The target is the phosphorylated carbohydrates phosphatase from Cyanophyceae, and the binder is a 69-residue minibinder.

Target sequence: MQHNAHDAATEGAVSRDLEALIFDMDGVLCDTMPFHLAAWLQYSSTVPELAGASQERLEQMGGKRNQELLPELLGRPVPKADVRRWGAEKEAVYRDMIRGRIEWLPGLVEFLTQAQAKGLRLGLGTSACRENVELLLAHENLGDFFEVRVIDADVERGKPDPQCYSLVAERLGIAPEKCLVFEDATAGVQAARNAGMACWGVLTTCSAVALHDAGAEYCIKNFQDSCLPVIMPQASV

Starting binder sequence: MTAEEIDDRGFRLLRRLNQYREDPNFFEFTRQYALLRLMVRTGKSSLEAVQATLDRIEALARKIAEANA

Modelled complex:
Amino acid sequence: MQHNAHDAATEGAVSRDLEALIFDMDGVLCDTMPFHLAAWLQYSSTVPELAGASQERLEQMGGKRNQELLPELLGRPVPKADVRRWGAEKEAVYRDMIRGRIEWLPGLVEFLTQAQAKGLRLGLGTSACRENVELLLAHENLGDFFEVRVIDADVERGKPDPQCYSLVAERLGIAPEKCLVFEDATAGVQAARNAGMACWGVLTTCSAVALHDAGAEYCIKNFQDSCLPVIMPQASV
Amino acid sequence: MTAEEIDDRGFRLLRRLNQYREDPNFFEFTRQYALLRLMVRTGKSSLEAVQATLDRIEALARKIAEANA
């Protein structure tokens, strides 16, 4: 008999009286991780220093910034100039791959529209570079929903450090306990919890078990999940 | 098929098959898609080589779809 996750989500959302929703970008707004992997595979085939990357390491690359990824991928220190150059060139391959082909997770635009209409403040907290953020958020003017955007360049330390999400809440002027984060990666769930925020998992990247173990209160496949209306402020009258 | 049509076909397959990313053939499917993109974008490969890579992609996609049907 399946545990009823609907009841858990209902209990948590009601008890918090939420004022803000904060979103990761990759794997939450759009299911981008397979294209990040493809971009690495394409780019690395053109760079001799990158050709030796094991399949196991490449499959574990999700959620990390390029300065953390490249030394792990290669099993050795990497000069900062190479990190910058290889990172920028790989992200250009990625942007070329997805330009004109962006599709939101099902129900996203409808959910953001309803949340905004109900008075929830909306923020973005992502490990992505500026160019990737600009590309995705320009599509269908999705960026118009997000009052605050915190990106890789805005933080000193990446997820699971809470800085990304703490900064979003700070700029919104909303207490962390009034925020709900949507995340697809365990490091991001930990970042939200370390920031003192509730977190719902999005099942594009990690299993529900992994996200729950990291601290997610509830997991959704996409933004058509039947529990999403529960987190909306209740209309008076 | 034009280079753009070949690339677009591979892109849509990768998007659809990502739901099966745990399948043991998914990594190789993704690698072949990456190779196809490189061949098409550089224009340095024969039509025969491009078609062979596309055939491998299609075969891997069928394996993944059948294993997860």

Every structure and every effect described here is a computer prediction, and none has been tested at the bench.

## Round 1: R15Y

Arg15 sits on the binder's first helix. It rests against the target's Phe35 and Glu103, forms a salt bridge with Glu103, and hydrogen-bonds to the backbone of the target's Arg101. The replacement puts an uncharged aromatic ring there. How does the R15Y variant stack up against the working design on predicted binding?

Behind it. Tyr15 still lies against Phe35 and Glu103, but the salt bridge and the hydrogen bond are gone. The likely reason is the lost positive charge, since tyrosine cannot pair with Glu103 as arginine does. The working design stays as it was.

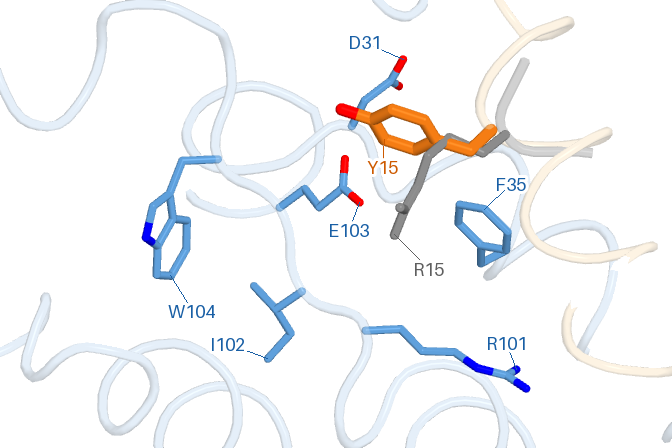
R15Y in close-up, with the old side chain in gray, the new one in orange, and the target's Phe35, Arg101 and Glu103 among the residues in blue. Here and below, any dashes link polar atoms that lie close in one sampled model; the text follows the consensus of the predictions, so the two can differ.

## Round 2: D7G and Y33P

Two replacements arrive together. Asp7, on the binder's first helix, forms a salt bridge with the target's Arg101. Tyr33, on the second helix, lies against the target's Ala38 and Met97. Is complex formation with the target predicted to be favoured or disfavoured by D7G plus Y33P?

Strongly disfavoured. The binder settles into a different pose, in which neither Gly7 nor Pro33 keeps a steady contact with the target. Proline fits poorly inside a helix, which may be part of the trouble, but glycine also removes a charge that paired with Arg101. The round cannot separate the two, and neither is kept.

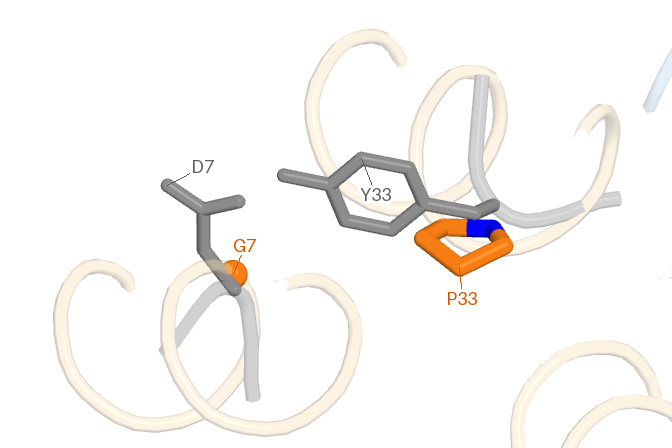
D7G and Y33P in close-up, with the old binder laid onto the new pose and no target residue near enough to be drawn.

## Round 3: E4Y and F26Y

These two positions lie at the margins of the interface. Glu4, on the binder's first helix, comes only just within reach of the target's Arg101, and Phe26, on the second, only grazes the target's Pro34. Both become tyrosine. How's predicted binding affected by E4Y plus F26Y?

Negatively, and by a wide margin. The prediction no longer settles on a trustworthy placement for the binder, so there are no new contacts to read. The old contacts were so slight that they do not explain a drop this large. The working design is unchanged.

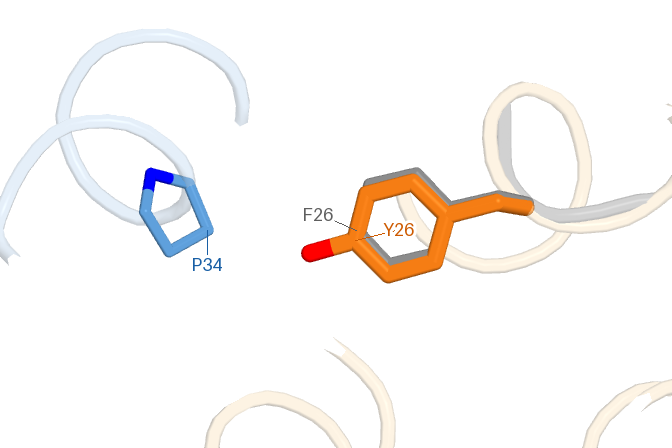
F26Y in close-up, with the variant laid onto the earlier design's pose beside the target's Pro34.

## Round 4: R37T

Arg37 is on the binder's second helix. It hydrogen-bonds to the target's Gln42, touches Gln42 and Met97, and forms a salt bridge with the target's Asp96. It also sits close to the target's Arg101, which carries the same charge. Does R37T weaken predicted binding?

No, it is predicted to strengthen it. Thr37 keeps the hydrogen bond to Gln42 but gives up the salt bridge, and the binder's Arg41 loses its own salt bridge with Asp96. Elsewhere, the binder's Asn18 gains a hydrogen bond to the backbone of the target's Thr204, and Tyr33 now reaches the target's Phe35. Relief from the repulsion near Arg101 may be what helps. R37T is carried forward.

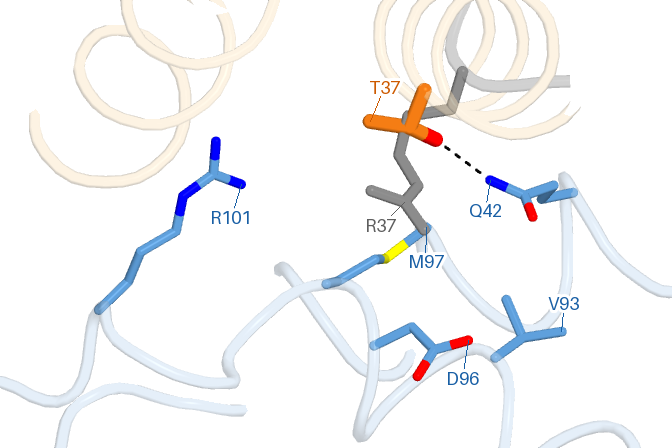
R37T in close-up, with the target's Gln42, Asp96, Met97 and Arg101 among the residues drawn.

## Round 5: Y33F

In the working design, the binder's Tyr33 lies against the target's Phe35, Ala38 and Met97. The replacement keeps the ring and removes only its hydroxyl group. Hey, Y33F: good idea or bad idea for predicted binding?

Bad idea; predicted binding drops sharply. Phe33 keeps Ala38 but loses Phe35 and Met97, and the binder's Phe11 lets go of the target's Ile98. The missing hydroxyl is the only chemical change, so this spot probably values some polarity. Yet Tyr33 shows no hydrogen bond to the target at this stage, so the size of the fall is not fully explained. Tyr33 stays.

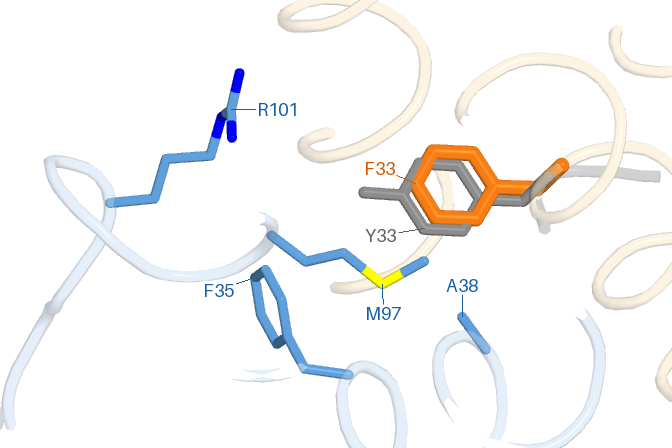
Y33F in close-up, with the target's Phe35, Ala38, Met97 and Arg101 drawn.

## Round 6: F11M and R41D

Phe11, on the binder's first helix, lies against the target's Phe35, Ile98 and Arg101. Arg41, on the second helix, touches the target's Asp96 and hydrogen-bonds to its backbone, while sitting near the like-charged Arg101. How does the F11M plus R41D variant stack up against the working design on predicted binding?

Far behind it. No dependable pose emerges, so the new side chains cannot be placed. One plausible factor is that R41D sets a negative charge where the target already has Asp96, but the loss of the aromatic ring at position 11 could matter as much. Neither replacement is kept.

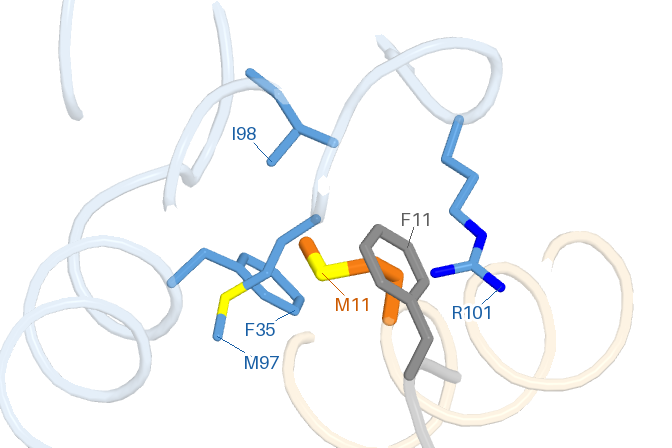
F11M in close-up, with the variant laid onto the earlier design's pose near the target's Phe35, Met97, Ile98 and Arg101.

## Round 7: N18Y and L38R

Asn18, on the binder's first helix, hydrogen-bonds to the target's Asp31 and to the backbone of Thr204, and rests on Pro34. Leu38, on the second helix, touches the target's Gln42 and Thr46. Is complex formation predicted to be favoured or disfavoured by N18Y plus L38R?

Disfavoured. Tyr18 lies against the target's Met33 and Pro34 but makes neither of the old hydrogen bonds. Arg38 keeps Gln42 and loses Thr46, and the binder's Phe27 loses touch with the target's Leu37 and Glu59. The missing polar contacts at position 18 are a likely cause, though L38R may share the blame. The working design stands.

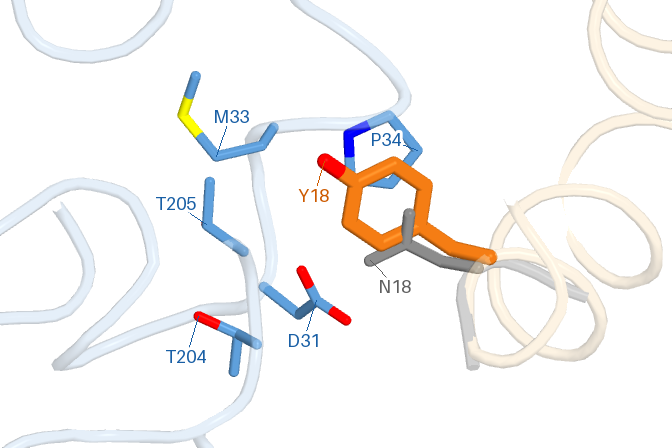
N18Y in close-up, with the target's Asp31, Met33, Pro34 and Thr204 among the residues drawn.

## Round 8: N18H

The same position is tried again, alone. The binder's Asn18 still holds its hydrogen bonds to the target's Asp31 and the backbone of Thr204, and still rests on Pro34. Histidine is larger, but also polar. How's predicted binding affected by N18H?

Positively. His18 keeps both hydrogen bonds and the contact with Pro34, and now lies against Asp31 as well. The gain probably comes from a side chain that fills more space without giving up its polar partners. N18H joins the working design.

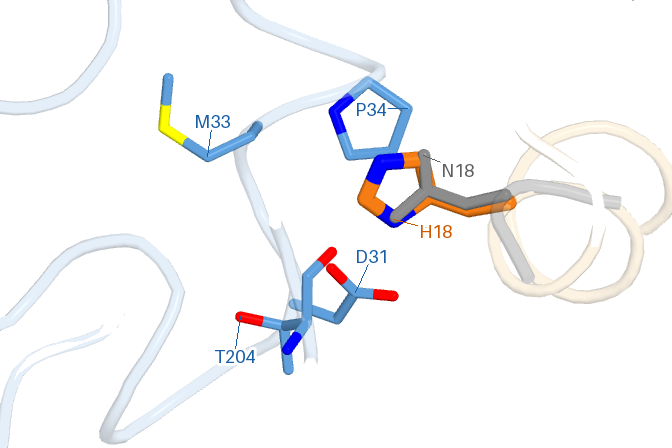
N18H in close-up, with the target's Asp31, Met33, Pro34 and Thr204 drawn.

## Round 9: R15H and A34Y

Arg15 of the binder still has its salt bridge with the target's Glu103, its hydrogen bond to the backbone of Arg101, and its contacts with Phe35 and Glu103. Ala34, on the second helix, fits against the target's Ala38, Leu41 and Gln42, and its backbone hydrogen-bonds to Gln42. Does R15H plus A34Y weaken predicted binding?

Yes, severely. The prediction gives no reliable pose, so no new contacts can be described. Tyrosine is much bulkier than alanine and may not fit so close to the target, but the change at position 15 comes with it and cannot be cleared. Both are dropped.

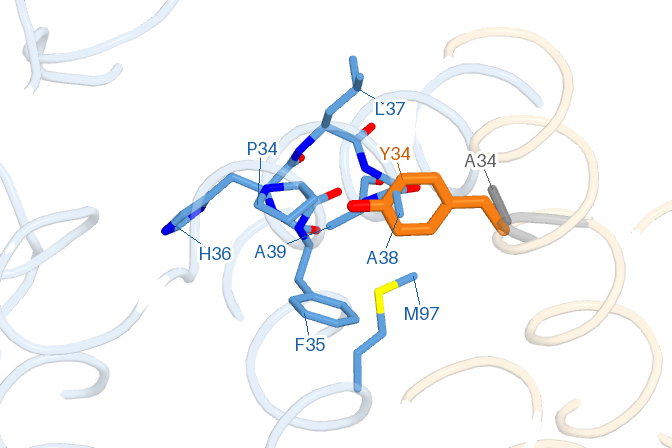
A34Y in close-up, with the variant laid onto the earlier design's pose near the target's Phe35, Leu37, Ala38 and Met97.

## Round 10: F29L and T37H

Phe29, on the binder's second helix, has no steady contact with the target. Thr37, on the same helix, hydrogen-bonds to the target's Gln42. Hey, F29L plus T37H: good idea or bad idea for predicted binding?

Good idea; predicted affinity rises. Leu29 still makes no steady contact. His37 hydrogen-bonds to both Gln42 and Asp96 of the target and lies against Asp96 and Met97. Around it, the binder's Tyr33 gains a hydrogen bond to the target's Arg101, and Arg41 recovers its salt bridge with Asp96. The longer polar side chain at position 37 is the likelier source of the gain, but F29L is not tested alone. Both are carried forward.

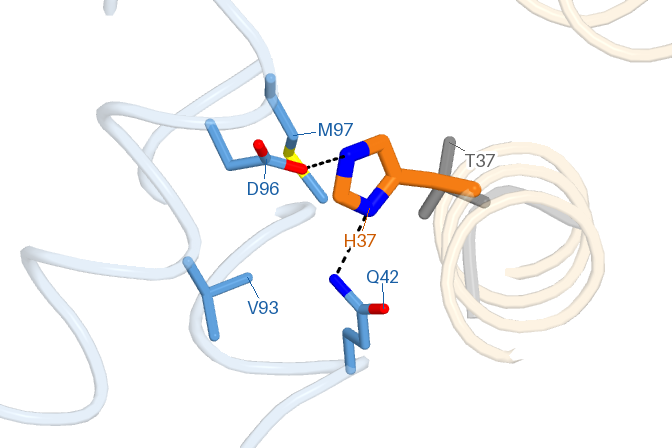
T37H in close-up, with the target's Gln42, Val93, Asp96 and Met97 drawn.

## Round 11: H18S and H37V

Both of the binder's interface histidines are replaced. His18 hydrogen-bonds to the target's Asp31 and the backbone of Thr204, and lies against Asp31 and Pro34. His37 hydrogen-bonds to the target's Gln42 and Asp96, and lies against Asp96 and Met97. How does the H18S plus H37V variant stack up against the working design on predicted binding?

Behind it. Ser18 keeps the hydrogen bond to Asp31 and the contact with Pro34 but loses Thr204. Val37 touches only Met97. The binder's Arg21 also loses several contacts with the target's Leu203, Thr204 and Thr205. Fewer polar contacts probably explain the decline, without showing which replacement costs more. Both histidines stay.

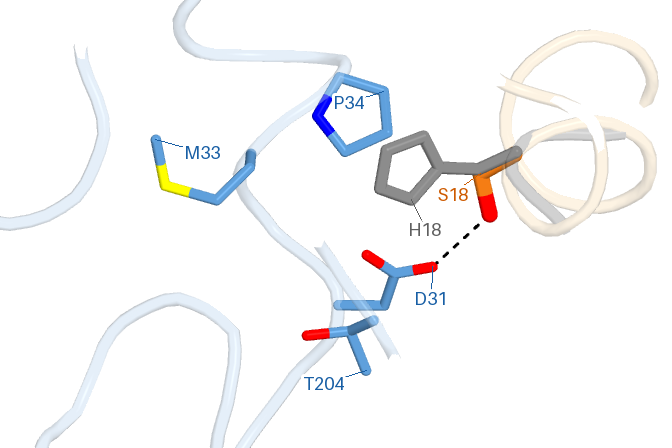
H18S in close-up, with the target's Asp31, Met33, Pro34 and Thr204 drawn.

## Round 12: E4R and R31E

This pair trades charges between the binder's two helices. Glu4 barely reaches the target's Arg101, and Arg31 lies against the target's Leu41. Is complex formation predicted to be favoured or disfavoured by E4R plus R31E?

Neither; predicted formation is about the same. Arg4 now sits near the like-charged Arg101, while Glu31 still lies against Leu41. The binder's Arg41 swaps its salt bridge with Asp96 for a hydrogen bond to Gln42. Both positions are probably too peripheral to count for much, although two opposing effects could also cancel. The working design is kept.

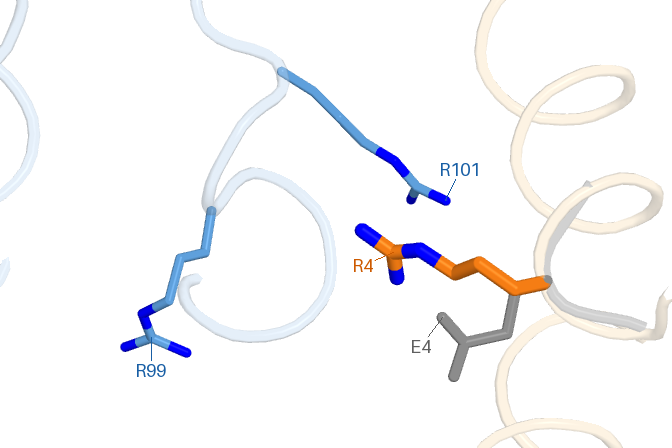
E4R in close-up, with the target's Arg99 and Arg101 drawn.

## Round 13: R21Y

Arg21 sits in the loop between the binder's helices. It hydrogen-bonds to the backbone of the target's Leu203, Thr204 and Thr205, and lies against the two threonines. How's predicted binding affected by R21Y?

It isn't, really. Tyr21 shifts along the same target loop, touching Thr205 and Cys206 and hydrogen-bonding to the backbone of Cys206 and Ser207. Tyrosine can also hydrogen-bond, which may be why one set of contacts makes up for the other. With no clear gain, Arg21 remains.

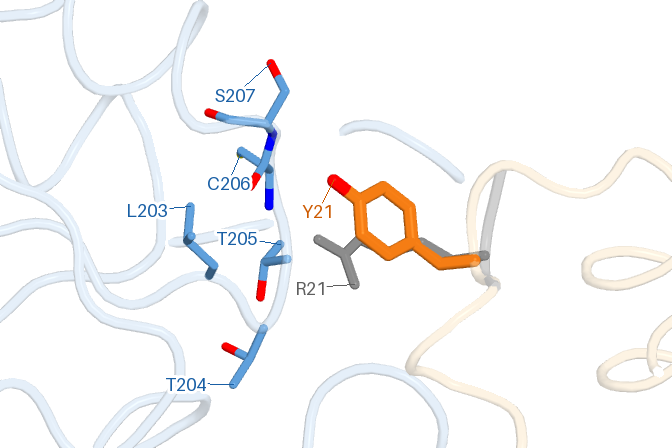
R21Y in close-up, with the target's Leu203, Thr204, Thr205, Cys206 and Ser207 drawn.

## Round 14: L14N

Leu14, on the binder's first helix, lies against the target's Pro34 and Phe35. Asparagine is similar in size but polar. Does L14N weaken predicted binding?

Yes, heavily. The prediction loses any clear placement of the binder, so Asn14 has no contacts to report. The likely reason is that a polar group is a poor match for the greasy surface of Pro34 and Phe35. Leu14 stays.

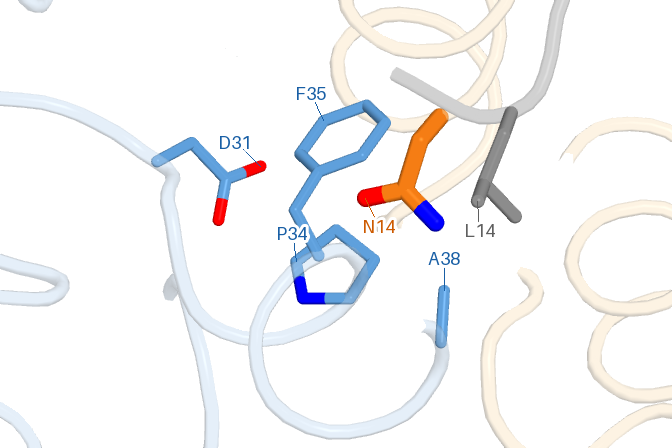
L14N in close-up, with the variant laid onto the earlier design's pose near the target's Asp31, Pro34, Phe35 and Ala38.

## Round 15: Y33R

The binder's Tyr33 now lies against the target's Phe35 and Met97 and hydrogen-bonds to Arg101. The replacement is long, flexible and positively charged. Hey, Y33R: good idea or bad idea for predicted binding?

Bad idea; predicted binding falls steeply. No trustworthy pose remains, so the new contacts are unknown. Arginine would bring a positive charge towards the target's own Arg101, and repulsion there is a reasonable suspect. Tyr33 is kept again.

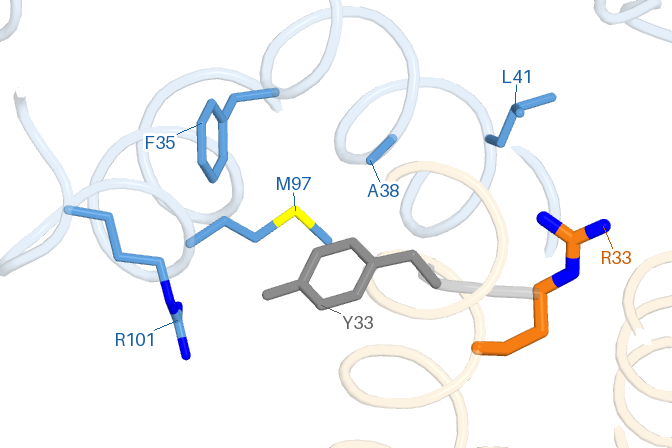
Y33R in close-up, with the target's Phe35, Ala38, Met97 and Arg101 among the residues drawn.

## Round 16: F11V

The binder's Phe11 lies against the target's Phe35, Ile98 and Arg101. Valine is also greasy, but much smaller and without a ring. How does the F11V variant stack up against the working design on predicted binding?

Far behind it. Val11 still touches Phe35 and Arg101 but no longer reaches Ile98, and the binder's Tyr33 loses its hydrogen bond to Arg101 while regaining Ala38. The smaller side chain probably leaves space that the ring used to fill. Phe11 stays.

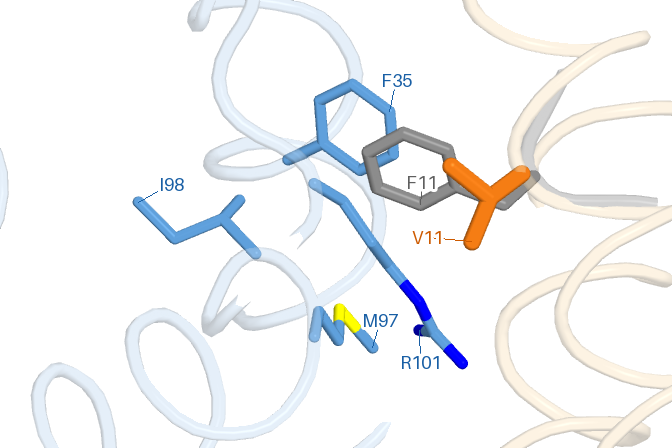
F11V in close-up, with the target's Phe35, Met97, Ile98 and Arg101 drawn.

## Where the design ends up

The best design is the one carried out of round 10. It differs from the start by N18H, F29L and R37H, the last reached by way of threonine, and its predicted binding is far better than the starting design's.

Final binder sequence: MTAEEIDDRGFRLLRRLHQYREDPNFFELTRQYALLHLMVRTGKSSLEAVQATLDRIEALARKIAEANA

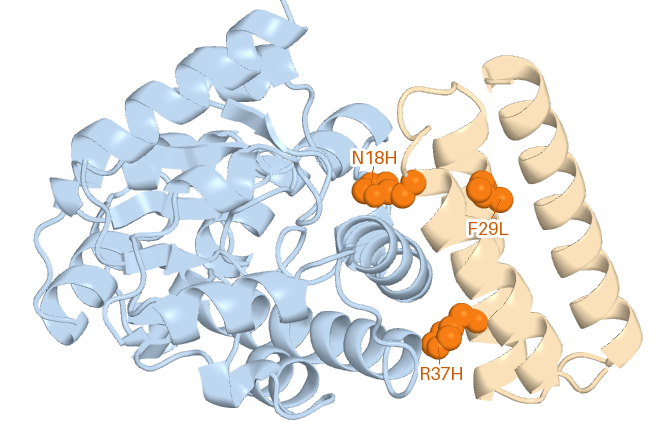
The whole final complex, with the target in pale blue, the binder in pale orange, and the side chains that differ from the start as orange spheres.

## What this target wants from a binder

The predictions favor a greasy core on the binder's first helix. Position 14 wants a hydrophobic side chain against the target's Pro34 and Phe35, and polar asparagine fails there. Position 11 wants a full aromatic ring: valine alone does badly, and methionine does too, though it is tried only alongside R41D.

Position 33, on the second helix, wants tyrosine specifically. Phenylalanine and arginine each cost a great deal, and proline fails in company with D7G.

Around that core, polar and charged partners matter. Position 15 favors arginine, which pairs with the target's Glu103; tyrosine is worse there, and histidine is tried only with A34Y. Position 18 favors a polar side chain with some bulk, able to reach both Asp31 and the backbone of Thr204. Histidine beats asparagine there, while tyrosine and serine lose in paired rounds. At position 37, threonine beats arginine, and histidine looks better still, with the caveat that it arrives with F29L.

The loop position, 21, is more forgiving: arginine and tyrosine come out level, each hydrogen-bonding to the target's backbone.

The things to avoid are extra positive charge facing the target's Arg101 from positions 33 and 37, polar groups against Pro34 and Phe35, and shrinking the ring at position 11. Bulk at position 34 and a negative charge at position 41 also look risky, but both are seen only in pairs, so those two warnings stay tentative.